Scientist: The target is an endospore appendages core domain-containing protein from Bacillaceae, possibly a single domain of it: MCNGLSCCSTKNIFQDKVCTTWQVNTPGVITIYTNNIASIVSATGYVKNDTGTDIIVVNFLRGGTVIDTLNVPPQSSVGFSEKLFDEIQVDTTGLPGSVEGEFCITVRYSM

The starting design is an 83-residue minibinder: STYDYTKEELEEILNQLFIWYANGNPIYKLRLEQSLEYMTKENKKYYKKLVKKEIKKAKKGKSKKSKLKYKLYKFVLKVVEQN

Predicted starting complex, target first:
Amino acid sequence: MCNGLSCCSTKNIFQDKVCTTWQVNTPGVITIYTNNIASIVSATGYVKNDTGTDIIVVNFLRGGTVIDTLNVPPQSSVGFSEKLFDEIQVDTTGLPGSVEGEFCITVRYSM
Amino acid sequence: STYDYTKEELEEILNQLFIWYANGNPIYKLRLEQSLEYMTKENKKYYKKLVKKEIKKAKKGKSKKSKLKYKLYKFVLKVVEQN
């Protein structure tokens, strides 16, 4: 009873789901997700590219450094499983006009 | 259809192509083709000039970065001249 509780600690795993749309009207980079969670962040989700003809680039970053990249074909989505990132960006450099889509992520962390 | 890129936007395209190339991301080939389809005749004239200038700069350098730039920008110029 008391001995068991005092000898062990437990970690609770929390799960947050965020879904949003994104749109870029000029060439460039936009941030679609950030977190400031100090614990290990593990996530699954997808990025959907609703743009008619153009591939978009999705970057996962930690501390400003790109740690992984997805290329998302037009009219498609790409699922991902990533960890240890604090930011996700969509990069539309060289693509004129409107580029748009959806983004969903389920983030897992402990407190 | 075409898009009238600014000079700054054209320079950013070339810079981003190099970043992808240096990081082993094959998207640089496809994005080059995509952006060329959107360029006006005036955009292509400026871009060709820009690429030639960057080839000259890269040729003078001896760093690994300069050698990678030279290789990429020679490829870019070849593609631009074919379109």
């Amino acid at each position: 009873m008391c001995n068991g509780l005092s000898c062990c600690s437990t970690k609770n795993i929390f799960q947050d789901k965020v879904c949003t749309t994104w749109q870029v009207n000029t060439p460039g980079v936009i941030t679609i997700y950030t977190n400031n969670i100090a614990s290990i962040v593990s996530a699954t989700g997808y990025v959907k590219n609703d743009t008619g003809t153009d591939i978009i680039v999705v970057n996962f970053l930690r501390g400003g450094t790109v740690i992984d990249t997805l290329n998302v074909p037009p009219q498609s989505s790409v699922g991902f499983s990533e960890k240890l990132f604090d930011e996700i960006q969509v990069d539309t450099t060289g693509l004129p006009g409107s580029v748009e889509g959806e983004f969903c992520i389920t983030v897992r962390y402990s407190m | 259809s075409t898009y009238d890129y600014t000079k700054e936007e054209l320079e950013e395209i070339l810079n981003q192509l190099f970043i992808w190339y240096a990081n082993g991301n094959p998207i640089y080939k496809l994005r080059l083709e995509q952006s060329l389809e959107y360029m006006t005749k005036e955009n292509k004239k400026y871009y060709k000039k820009l690429v030639k200038k960057e080839i000259k700069k890269a040729k003078k350098g001896k760093s690994k970065k300069s050698k990678l730039k030279y290789k990429l920008y020679k490829f870019v110029l070849k593609v631009v001249e074919q379109n």

Where do they meet?

Colleague: On target strands carrying V57, N71 and D91, and loops around D54 and T93 to P96. The binder offers two helices, their connecting loop, and Y3 and Y5 in its opening loop. All structures and outcomes here are computed predictions, untested by experiment.

Scientist: What does E9F do in the binder's first helix?

Colleague: That design is far inferior by the score. E9 only grazes target P27, yet with phenylalanine the binder cannot be placed reliably. So faint a contact doesn't explain the drop.

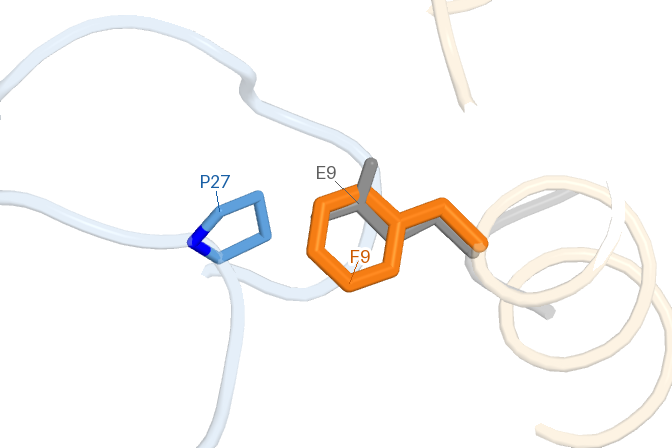
E9F near target P27, with the old side chain gray, the new one orange and target residues blue. Each close-up shows one of several predicted models, with close polar atoms joined by dashes; the text counts only contacts that most of the models share.

Scientist: And Y3V, in the opening loop?

Colleague: By the score, it is far inferior. Y3 rests against target P96, and valine leaves the docking uncertain. Aromatic rings stack well on proline, which a short branched side chain probably cannot mimic.

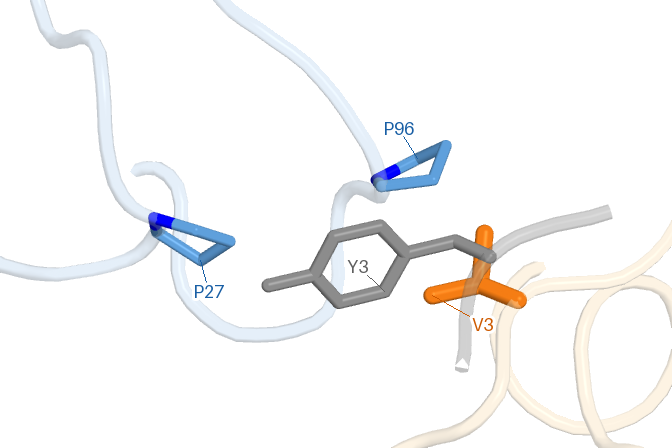
Y3V beside target P27 and P96.

Scientist: How about Y3K?

Colleague: It is inferior to the parent sequence. A flexible, charged lysine replaces the ring lying on target P96, and no dependable arrangement emerges. Length alone seems a poor substitute for a flat face.

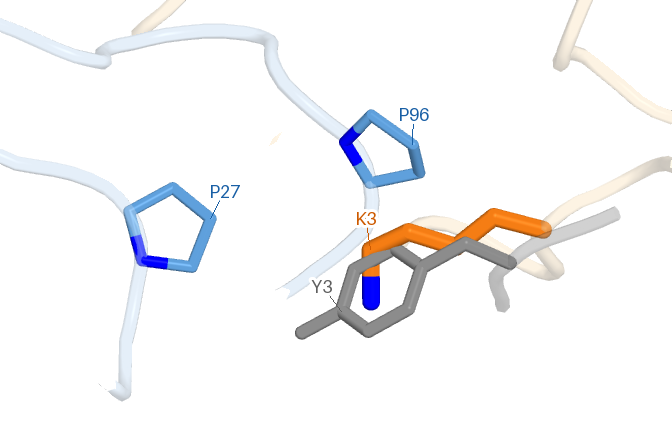
Y3K with target P27 and P96.

Scientist: What about W20R, in the first helix?

Colleague: It comes out far inferior. W20 covers target V57, whereas the arginine design has no trustworthy placement. A charged group likely suits that nonpolar strand residue poorly.

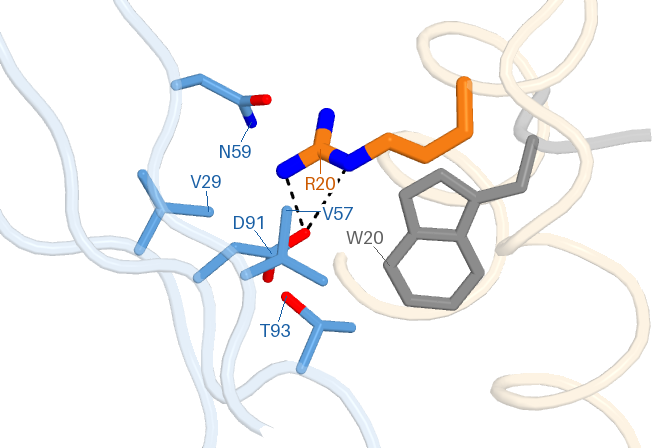
W20R among target V57, N59, D91 and T93.

Scientist: And Y38S, in the second helix?

Colleague: The score rates it inferior. Y38 hydrogen-bonds to target T53 and D54 and lies against D54 and P96. Serine keeps a hydroxyl but presumably lacks the reach, and the modelled complex becomes uncertain.

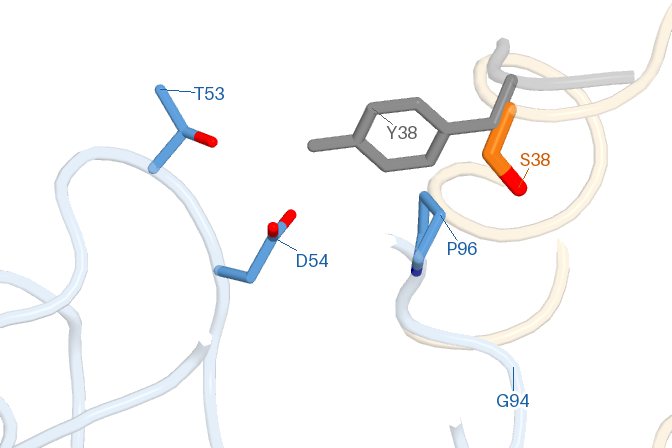
Y38S laid onto the parent sequence's pose, with target T53, D54, G94 and P96.

Scientist: How does Y3L fare?

Colleague: It is far inferior by the score. With leucine replacing the tyrosine on target P96, the binder finds no convincing position, suggesting that hydrophobicity is not enough here.

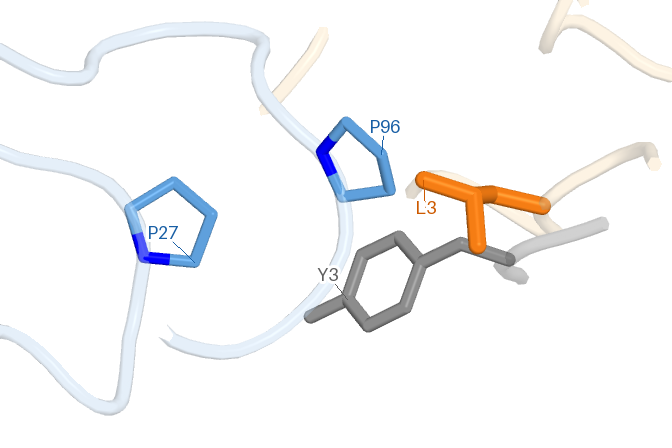
Y3L near target P27 and P96.

Scientist: What happens with N25Y, between the helices?

Colleague: The design is inferior. N25 hydrogen-bonds to target N71, and tyrosine leaves the docking unresolved. A compact amide may fit this polar spot better than a bulky ring.

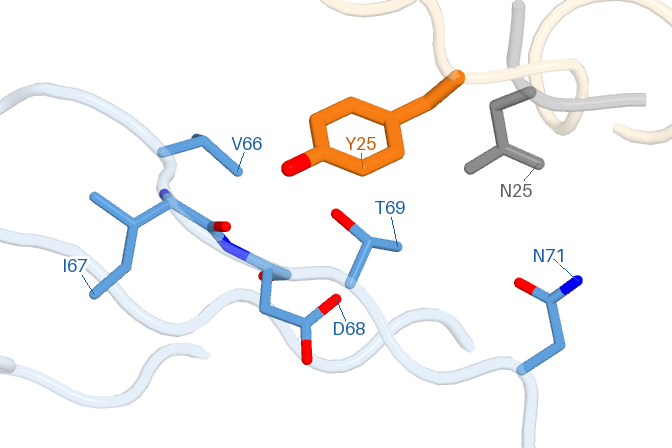
N25Y alongside target D68, T69 and N71.

Scientist: And W20Y?

Colleague: It scores about level, so the parent sequence stays. Tyrosine still covers target V57 and adds a hydrogen bond to D91. Binder E12, N25 and I27 gain contacts with target T93, T69 and N71 respectively, while binder R31 leaves target G94. Set beside arginine, this suggests an aromatic ring is what matters at position 20.

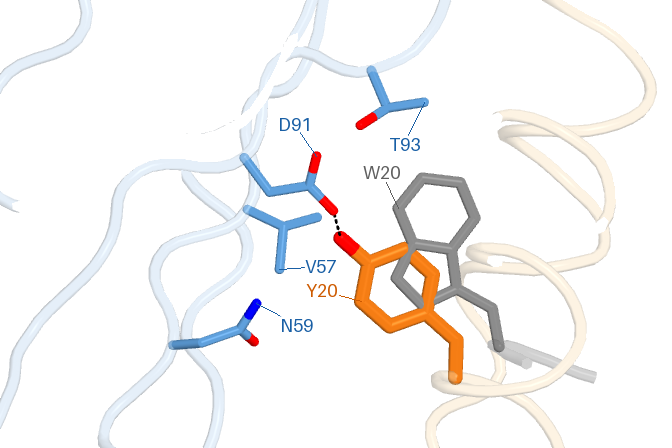
W20Y with target V57, N59, D91 and T93.

Scientist: What does I27K do in the second helix?

Colleague: It makes the design far inferior. I27 nestles against target I55 and V57, and with lysine no reliable complex is predicted. Burying a charge on that greasy patch is probably costly.

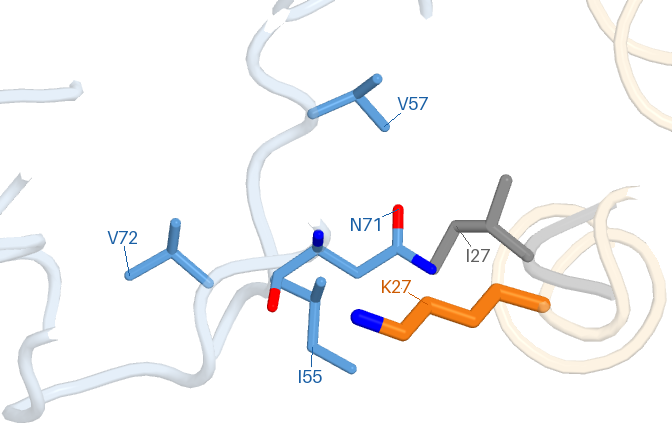
I27K overlaid on the parent sequence's pose, with target I55, V57, N71 and V72.

Scientist: How about Y38M?

Colleague: Inferior by the score. Methionine could in principle lean on target P96, but it lacks tyrosine's hydroxyl for bonding near T53 and D54, and the placement is doubtful. Together with serine, it suggests this position benefits from both bulk and polarity.

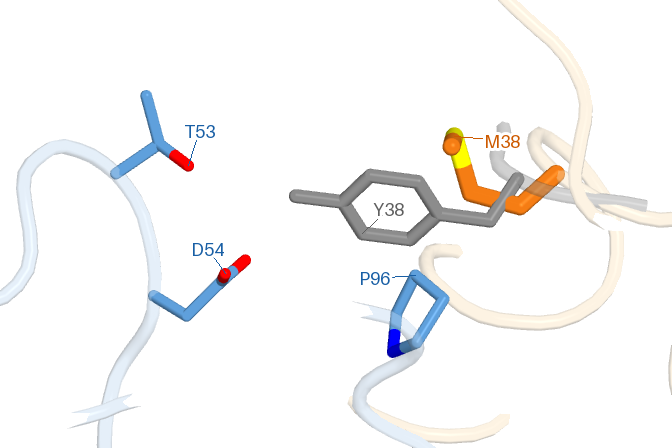
Y38M beside target T53, D54 and P96.

Scientist: And Y3I?

Colleague: That change is far inferior. Isoleucine, like valine, leucine and lysine, gives no credible docking. All lack the ring, which supports the idea that target P96 prefers an aromatic partner.

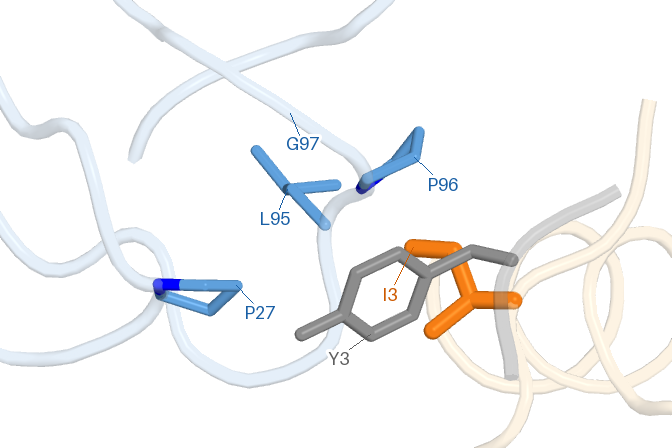
Y3I near target P27, L95, P96 and G97.

Scientist: What about S35V, in the second helix?

Colleague: It is superior by the score and becomes the parent sequence. Serine hardly reaches target G94, while valine settles against it, though binder R31 gives up its own contact there. Glycine has no side chain, so a little nonpolar bulk plausibly fills the space over its backbone.

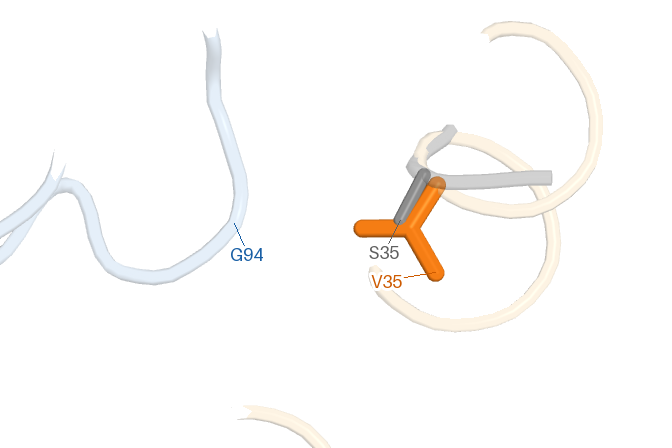
S35V next to target G94.

Scientist: How does Q16D fare in the first helix?

Colleague: It is inferior to the new parent sequence. Aspartate keeps glutamine's contact with target T93 and adds a hydrogen bond to it, but sits close to target D91. Repulsion between the two negative charges probably outweighs that bond.

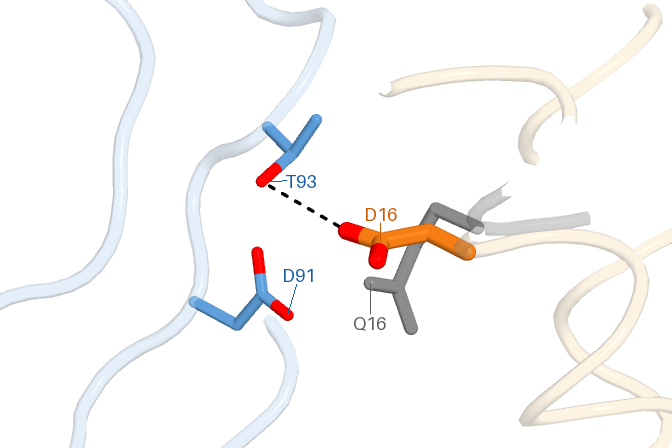
Q16D with target D91 and T93.

Scientist: And E12Q, a turn earlier in that helix?

Colleague: The score is essentially unchanged, and the change is not kept. Glutamate and glutamine both merely brush target T93, so removing the charge seems to matter little in this setting.

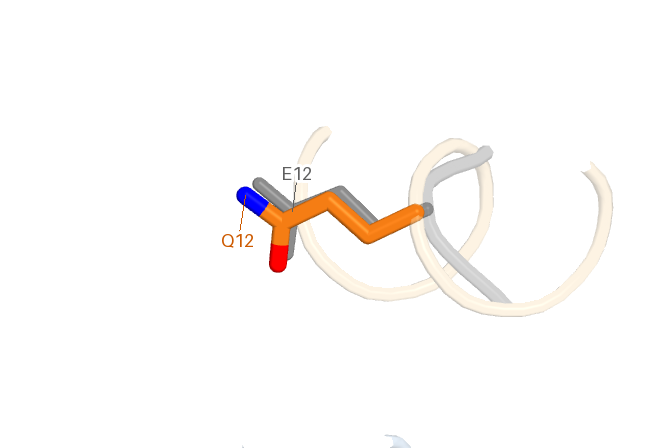
E12Q, with no target residue near enough to be drawn.

Scientist: What does Q16S do?

Colleague: This design is far superior and takes over as the parent sequence. Where glutamine simply leans on target T93, serine also hydrogen-bonds to it and to D91. Binder Y3, I13 and I19 gain packing on target P27, T93 and V66 respectively, although binder L30 loses target I55 and binder Y38 loses its hydrogen bond to target D54. A small, neutral hydroxyl may let the helix sit closer without aspartate's repulsion.

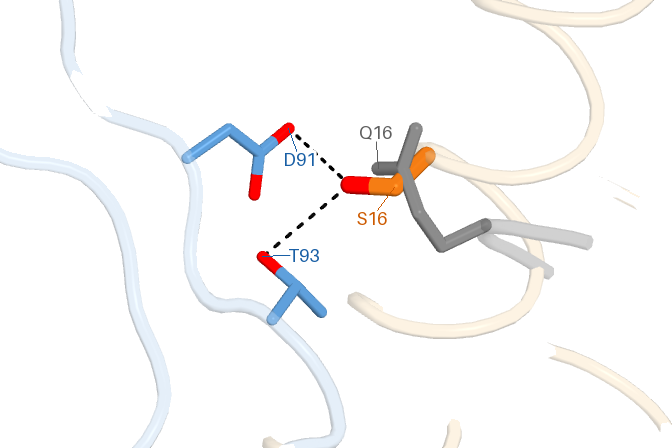
Q16S beside target D91 and T93.

Scientist: What about E12Q on this parent sequence?

Colleague: Here it is superior by the score, and it is carried forward. Glutamine rests on target T93, which glutamate only skims, and binder Q34 picks up a hydrogen bond to target D54 also seen in the starting design. Perhaps S16 seats the helix so that a neutral residue at position 12 becomes useful. The same change can fare differently once a neighbour differs.

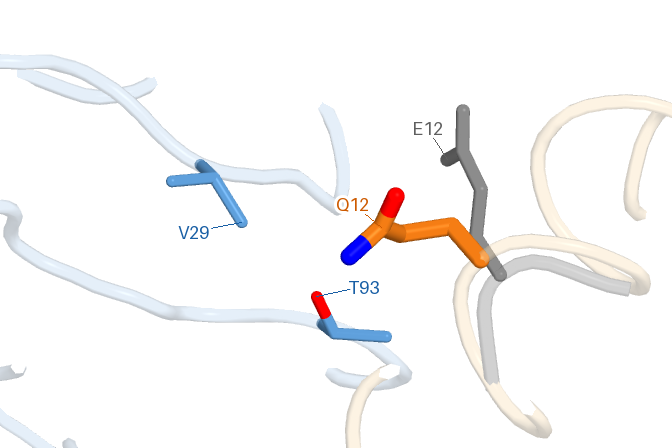
E12Q near target V29 and T93.

Scientist: And S16H?

Colleague: It is far inferior, so serine stays. Histidine keeps the hydrogen bonds to target D91 and T93 and still lies against T93. However, binder Q12 and I13 lose their packing on that threonine, and binder I19 leaves target V66. The larger ring probably props the helix away, so the bonds alone are not enough.

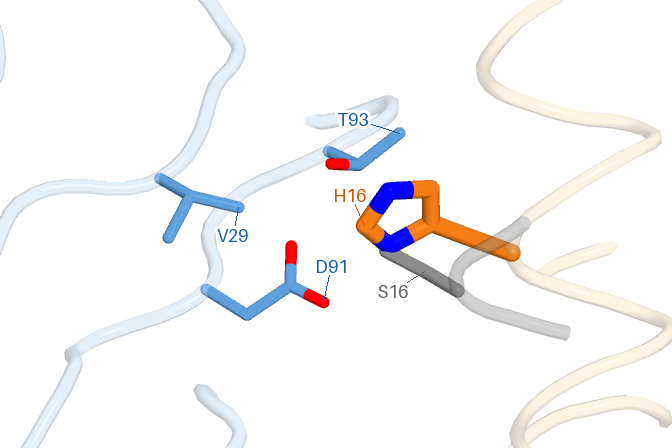
S16H with target V29, D91 and T93.

Scientist: Which design is best overall?

Colleague: The one combining S35V, Q16S and E12Q. By the score it is far superior to the start, and its interface is predicted with confidence: STYDYTKEELEQILNSLFIWYANGNPIYKLRLEQVLEYMTKENKKYYKKLVKKEIKKAKKGKSKKSKLKYKLYKFVLKVVEQN

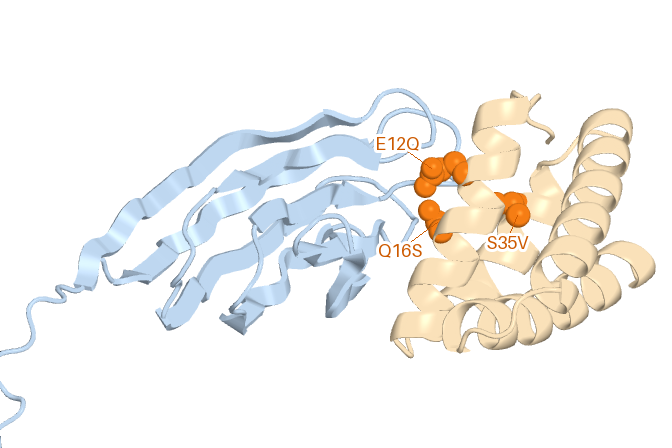
The final complex, with the target pale blue, the binder pale orange and the side chains changed by E12Q, Q16S and S35V as orange spheres.

Scientist: So what does this target want from a binder?

Colleague: The predictions favor a close fit along target D91 to P96. That means a small, neutral hydrogen-bonding residue at binder position 16, glutamine at 12 once that serine is present, and valine at 35 over target G94. They favor tyrosines at binder positions 3 and 38 around target P96, an aromatic ring at 20 over target V57, nonpolar isoleucine at 27 on target I55 and V57, and a compact amide at 25 facing target N71. Binder Y5 and R31 hydrogen-bond to the target's backbone, though no change probes them.

They disfavor charges against the nonpolar patch, an acid or a bulky ring at binder position 16, aromatic bulk at 9 or 25, and giving up the tyrosine ring at 3 or 38.